Interviewer: The target is a bacterial DUF2945 domain-containing protein: MPQEFRRGDRVEWNFRGRRVVGKVRKRLTARTEVAGQVVAASKDDPRYLVRSEKTGKETVRRPSGLTKLS

The starting nanobody, numbered sequentially, is: QVQLVESGGGLVQAGGSLRLSCAASESTSRLTGMGWFRQAPGPEREFVATINWRDGSTYYRNSVKGRFTISRDNAKNTVYLQMNNMKPEDTAVYYCAAFAVTAGGDDDDADYWGQGTQVTVSS

This is the structural model for those sequences.
């Protein structure tokens, strides 16, 4: 089972060697649109909308690309 | 494809105020946020302020909190940065920036950049 995250979980991810800290905004388990971009999520292949604490920048990540912070 | 045009820069005395504007060339419905970065002489642009288009949340660099206010006008595809109580350390080229949803997420980069507007704070 892939790791599950909940809305509000504090997480980190890495992009091009840079650590970003943010929070989970939404767990995506069905095909949906985020700001006009299609996200092909499913229950077996969930995606997470995450938001940076610093800049509010949002991105969609797979669970394997996220680490929960205490 | 999204073009960002800044205006409102210039010379201001310390303690003074300026208001920056940034107009997007097309609908902002594909964006998740817009905001401002700045660059003094040096290697990197630094984050100043952003507003999330989806819920209106605002984010500020600590050194400008309480002095700068970001706002938006969805009808004009425009964000504003009201800069009050300005200090010489605020002197920089200010760049409008916009974010789309991407596979990556880096706090030091944006998906679209303006050409920049000079802001100079004299003592």
């Amino acid at each position: 089972m892939p790791q599950e995250f909940r809305r509000g979980d504090r997480v980190e991810w890495n992009f091009r060697g840079r650590r970003v800290v943010g929070k989970v905004r939404k767990r995506l388990t069905a095909r949906t649109e985020v700001a006009g971009q299609v996200v092909a999520a499913s229950k077996d292949d969930p995606r997470y909308l995450v938001r940076s604490e610093k800049t509010g920048k949002e991105t969609v990540r797979r669970p394997s690309g996220l680490t929960k912070l205490s | 494809q999204v073009q960002l045009v800044e205006s409102g820069g210039g010379l201001v005395q310390a303690g003074g105020s300026l208001r920056l504007s940034c107009a997007a060339s097309e609908s902002t419905s594909r964006l998740t946020g817009m905001g401002w970065f700045r660059q003094a002489p040096g290697p990197e642009r630094e984050f100043v302020a952003t507003i999330n288009w989806r819920d209106g949340s605002t984010y500020y660099r600590n050194s400008v909190k309480g002095r700068f206010t970001i706002s938006r006008d969805n009808a004009k595809n425009t964000v504003y940065l009201q800069m009050n109580n300005m200090k010489p350390e605020d002197t920089a080229v200010y760049y409008c920036a916009a974010f789309a949803v991407t596979a990556g997420g880096d706090d030091d980069d944006a998906d679209y950049w303006g050409q920049g507007t000079q802001v100079t704070v004299s003592s």

Designer: All structures and binding effects here are model predictions, not experimental findings.

Interviewer: The first trial is L31I, in the binder's CDR1. What happens?

Designer: It is predicted to be tolerated, with no real gain. Either side chain only grazes target A35. Binder D106 loses its salt bridge to target R18, apparently at little cost. The starting design remains the incumbent.

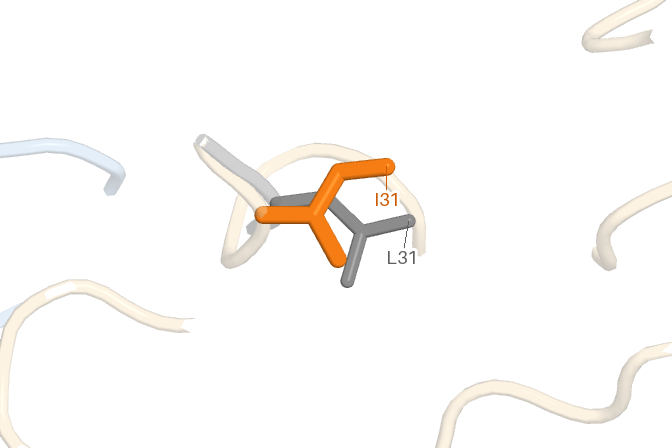
L31I, with no target residue near enough to draw; close-ups show old side chains gray, new ones orange and target residues blue. These views use one predicted model apiece and draw its polar contacts as dashes; a bond that most other predictions lack is treated as absent in the text.

Interviewer: What about D107Y, in CDR3?

Designer: Computed binding goes down sharply. The aspartate hydrogen-bonds to target S52 and T55 and rests against K54 and T55. Tyrosine, perhaps too bulky for this polar spot, leaves the binder without a reliable placement.

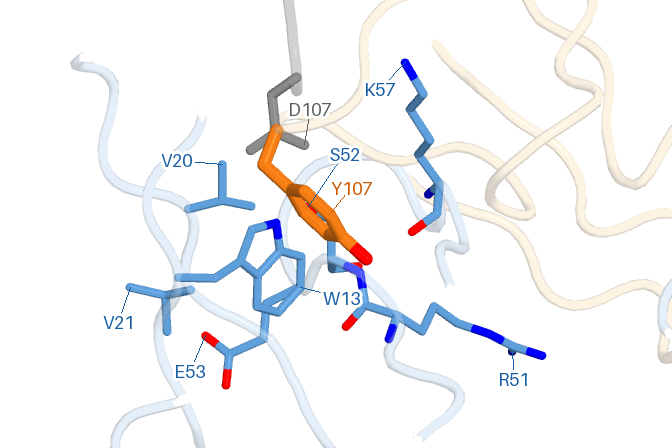
D107Y overlaid on the incumbent's pose, near target R51, S52 and K57.

Interviewer: And Y59H, in CDR2?

Designer: It is predicted to diminish binding. Histidine keeps tyrosine's packing against target K54, T55 and G56 but loses the hydrogen bond to R51, probably for lack of reach. Binder S57 picks up a bond to R51, apparently without compensating.

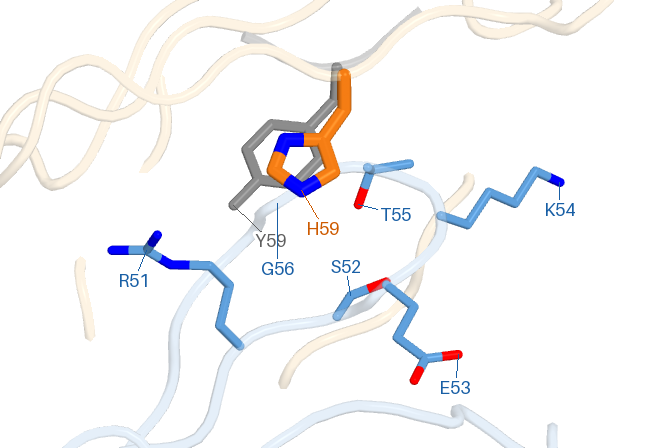
Y59H beside target R51, K54, T55 and G56.

Interviewer: How does D55M fare in that loop?

Designer: The modelled interface deteriorates badly. Binder D55 forms salt bridges with target R25 and R51. Neutral methionine cannot, which may explain why no dependable pose emerges.

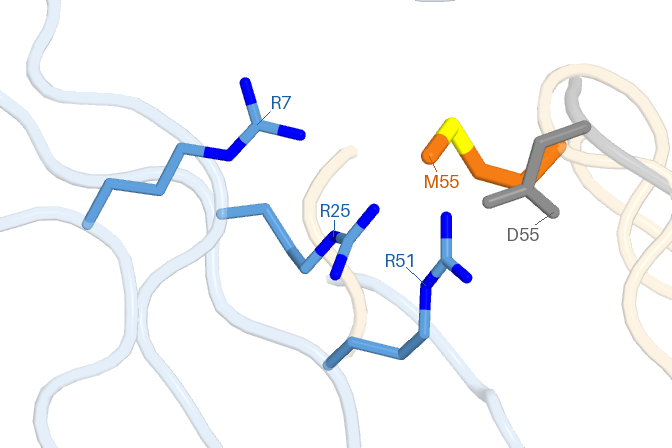
D55M superimposed on the incumbent's pose, near target R25 and R51.

Interviewer: Suppose Y59R is paired with F99M, in CDR3?

Designer: The pair is predicted to be very damaging. Binder Y59's bond to target R51 and F99's packing against K57 give way to an uncertain pose. Arginine could be repelled by this positive surface, but neither replacement can be blamed individually.

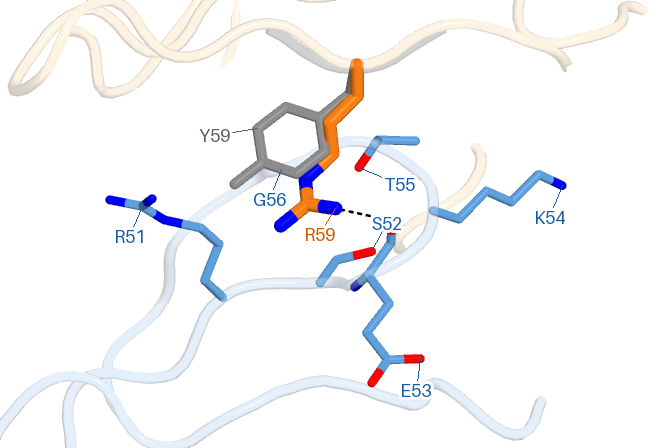
Y59R near target R51, K54 and T55.

Interviewer: What of R54T in CDR2 with G104L in CDR3?

Designer: Computed binding drops steeply, and the docking becomes unreliable. Binder R54 forms a salt bridge with target E58, despite sitting near positive R51, while G104 brushes F15, T59 and R61. Lost charge, added bulk or both could be responsible.

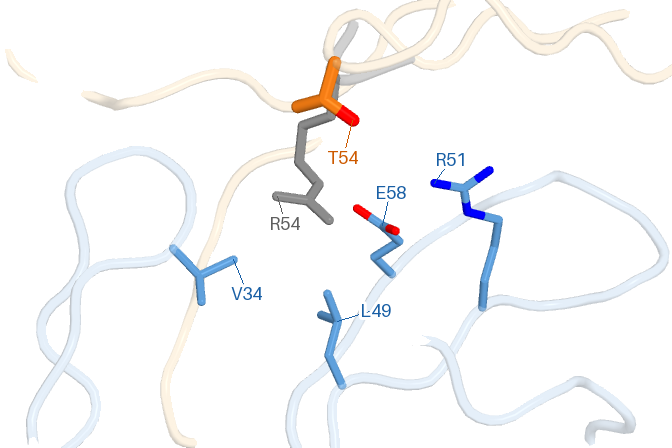
R54T placed on the incumbent's pose, near target R51 and E58.

Interviewer: And F99T alone?

Designer: It is predicted to diminish binding greatly, leaving no trustworthy pose. The binder's phenylalanine lies against target K57, and threonine probably offers too little surface to support that long side chain.

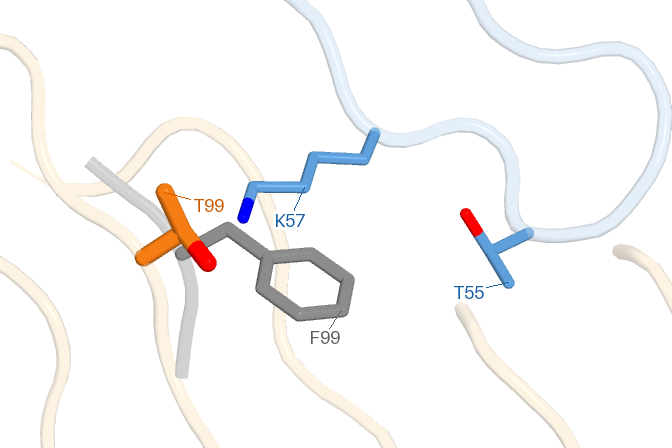
F99T overlaid on the incumbent's pose, beside target T55 and K57.

Interviewer: What does D55V do?

Designer: It is predicted to be severely damaging, and the model cannot place the binder convincingly. Valine differs from methionine in size and shape, but neither can pair with target R25 and R51, suggesting that the negative charge matters.

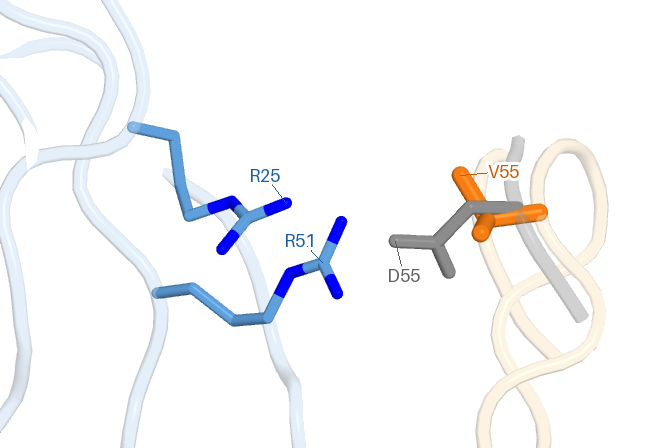
D55V on the incumbent's pose, near target R25 and R51.

Interviewer: How about D107I?

Designer: Computed binding falls a long way, again without a credible pose. Isoleucine's side chain cannot hydrogen-bond to target S52 and T55. Together with tyrosine's result, that suggests this site prefers a small polar partner.

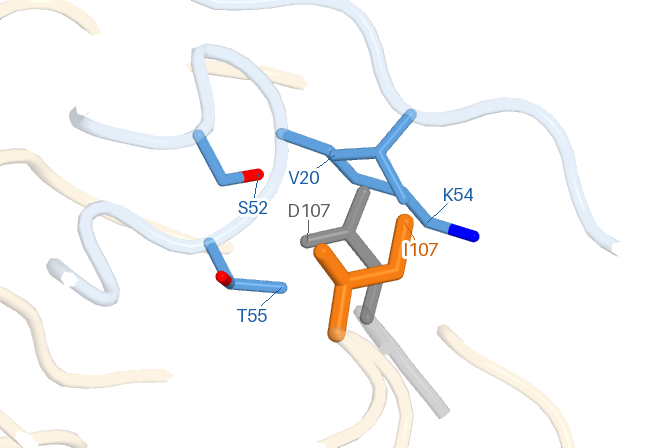
D107I beside target S52, K54 and T55.

Interviewer: Next come V101L and T102S, both in CDR3.

Designer: The modelled interface improves, and this becomes the incumbent. Valine rests only on target V34; leucine also reaches Q37, E58, T59 and V60, and its backbone hydrogen-bonds to Q37. Serine retains threonine's backbone bond to target T59. Leucine's broader packing is a plausible cause, though the trial does not separate the replacements.

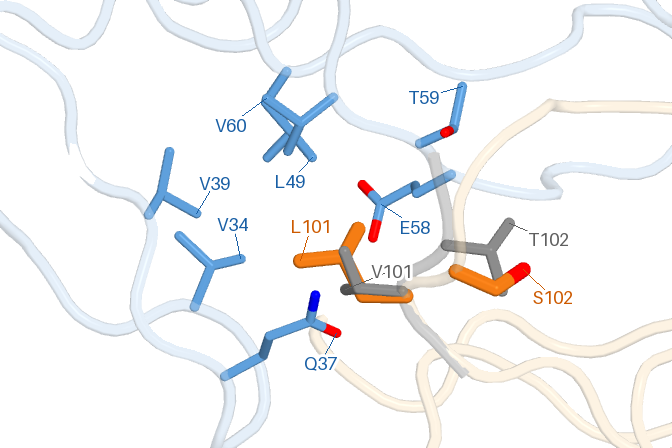
V101L and T102S among target V34, Q37, T59 and V60.

Interviewer: On that new incumbent, what about T32S in CDR1 with A103P in CDR3?

Designer: Together they are predicted to diminish binding. Threonine sits against target E58, which the smaller serine only skims. Proline, like alanine, hardly meets target F15 and T59, but may constrain the loop. Either change could contribute.

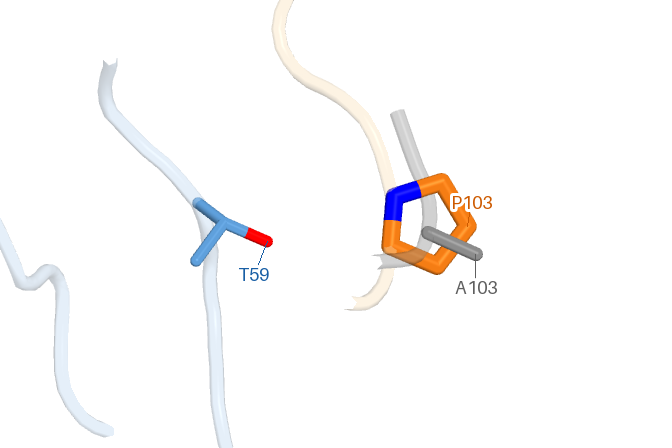
A103P near target T59.

Interviewer: And G105F, further along CDR3?

Designer: Computed binding goes down. Glycine lightly touches target W13, F15, V20, K57 and T59. Phenylalanine settles against T59, but binder G104 loses its backbone bond to that residue, and binder N52 loses its packing on target R51. The ring may push the binder out of position.

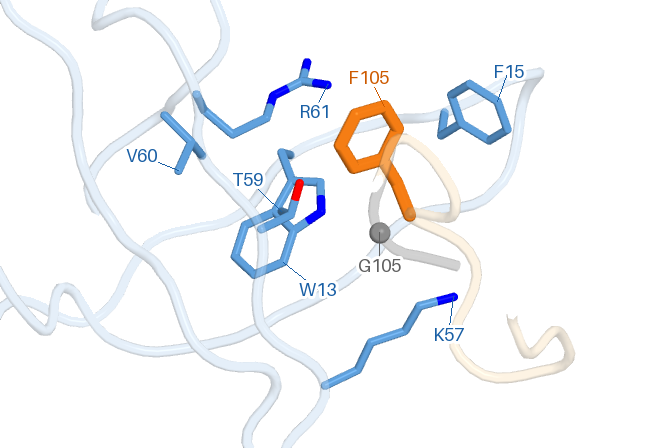
G105F among target W13, F15, K57 and T59.

Interviewer: What happens with T32Y plus D108V, in CDR3?

Designer: The modelled interface deteriorates drastically, and the pose is uncertain. Tyrosine could crowd target E58, where threonine fits, while valine cannot make binder D108's salt bridges to target R18 and K54. Their effects cannot be disentangled.

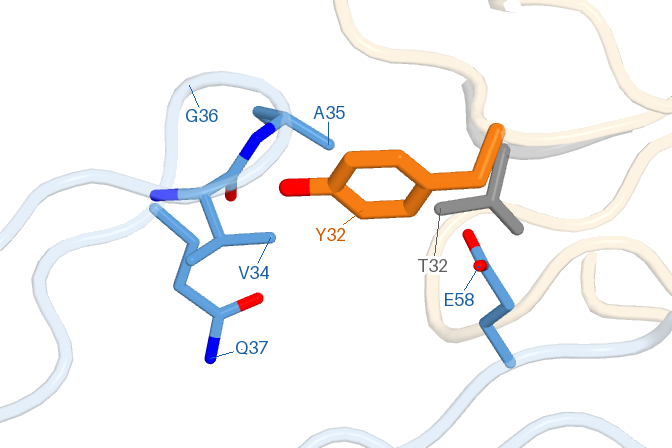
T32Y superimposed on the incumbent's pose, near target V34 and E58.

Interviewer: And G105D with D108P?

Designer: The pair is predicted to be tolerated, so the incumbent stays. Proline gives up those salt bridges and just brushes target R16, but binder D105 pairs with target R62, and binder D111 with target K57. Binder G104 loses its bond to target T59, and D107 its contacts with target S52 and K54. Gains and losses seem to cancel.

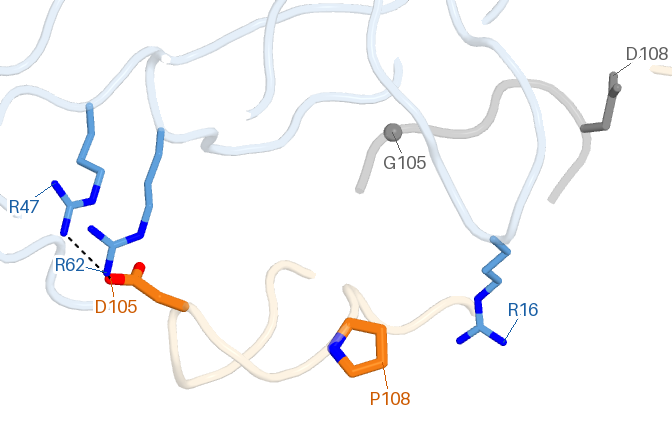
G105D and D108P near target R16 and R62, with the old binder laid onto the new pose.

Interviewer: What does A103I do?

Designer: It is predicted to be advantageous and is carried forward. Alanine scarcely touches the target, whereas isoleucine nestles against hydrophobic V60. Binder S102 and G104 gain backbone-to-backbone hydrogen bonds with that valine, and G104 trades its bond to target T59 for one to R61. The loop also shifts: binder D107 leaves target S52 and K54, and D108 now bonds to S52 and T55. Better packing and backbone pairing probably work together.

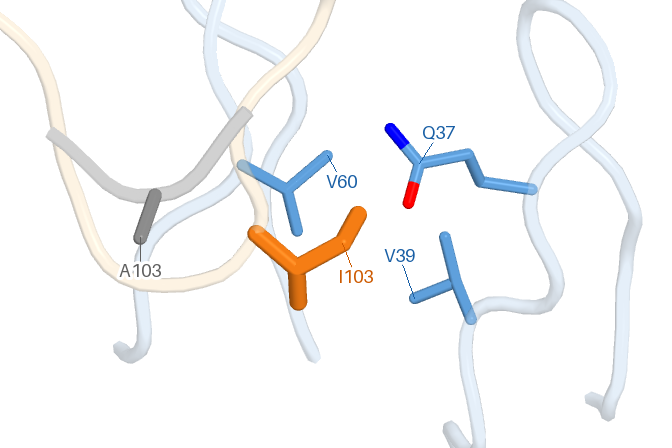
A103I beside target Q37, V39 and V60.

Interviewer: How does G104A fare from there?

Designer: It is predicted to diminish binding substantially. Alanine keeps the backbone bond to target V60 but loses that to R61. Binder F99 also comes off target T55, and D106 loses its packing and salt bridge with target K57. The loop may need glycine's tiny size or flexibility here.

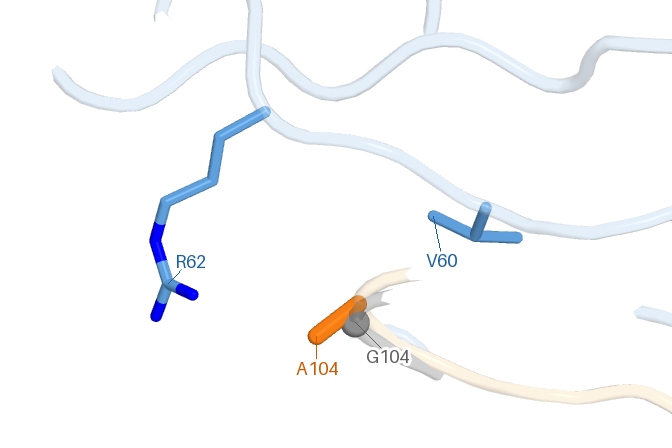
G104A near target V60 and R62.

Interviewer: What about D108Y?

Designer: Computed binding plunges, with no convincing pose. In this incumbent, binder D108 hydrogen-bonds to target S52 and T55, so tyrosine probably disrupts the same site as it does in D107Y. The earlier tolerance of proline, alongside G105D, comes from a different loop arrangement.

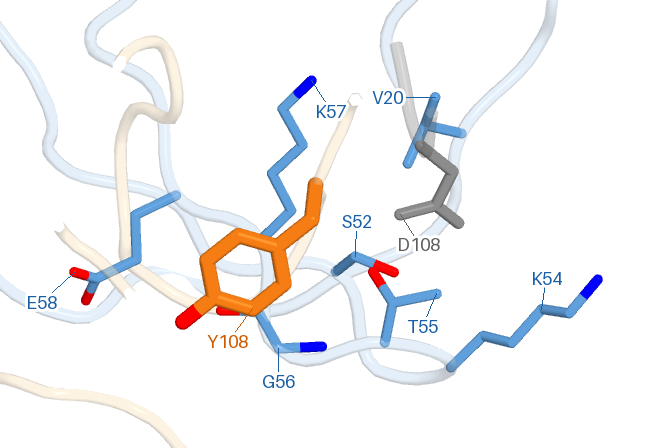
D108Y overlaid on the incumbent's pose, near target S52, K54 and T55.

Interviewer: And R54E?

Designer: It is predicted to be highly damaging, leaving the binder's placement in doubt. Glutamate might look suited to nearby target R51, but it turns the salt bridge with target E58 into likely repulsion. Losing that bridge could also contribute to the R54T and G104L result.

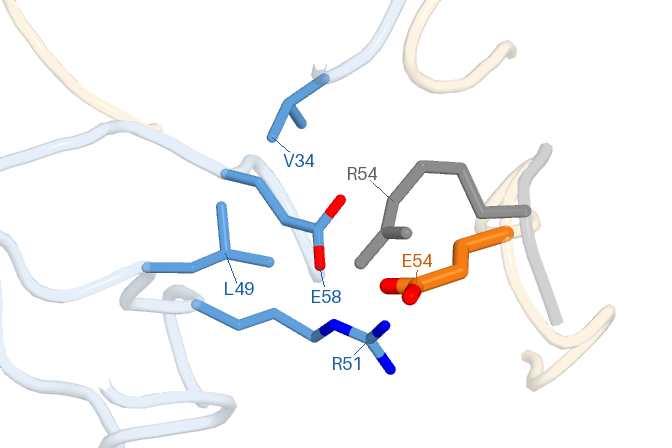
R54E on the incumbent's pose, near target R51 and E58.

Interviewer: Which design is best overall?

Designer: The one carrying V101L, T102S and A103I. Its predicted binding is far better than the start's, with moderate confidence in the interface. Its sequence is: QVQLVESGGGLVQAGGSLRLSCAASESTSRLTGMGWFRQAPGPEREFVATINWRDGSTYYRNSVKGRFTISRDNAKNTVYLQMNNMKPEDTAVYYCAAFALSIGGDDDDADYWGQGTQVTVSS

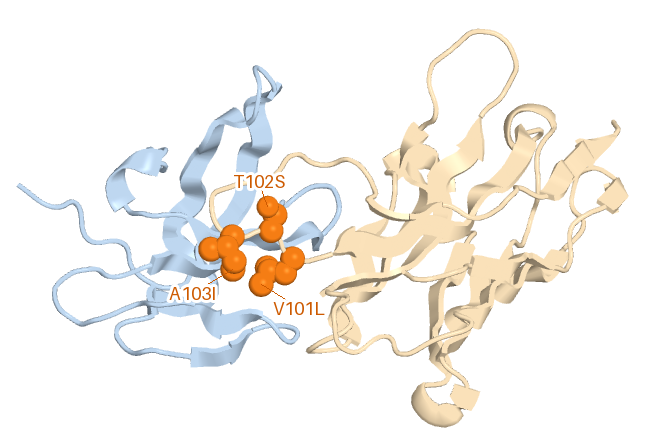
The final complex, with the target pale blue, the binder pale orange and changed side chains as orange spheres.

Interviewer: What does this target want from a binder?

Designer: The predictions favor larger aliphatic side chains at binder positions 101 and 103, covering the target's V34 and V60 patch, with S102 and G104 bonding to V60's backbone. They favor matched charges in CDR2: D55 against target R25 and R51, and R54 against target E58. The binder's aromatic Y59 and F99 support the target stretch from K54 to K57. CDR3 aspartates meet target R18 and K57, and one should hydrogen-bond to S52 and T55.

The predictions argue against putting a hydrophobic or aromatic residue in place of that aspartate, neutralizing binder D55, reversing R54's charge, shrinking Y59 or F99, enlarging G104, or adding a bulky ring at 105.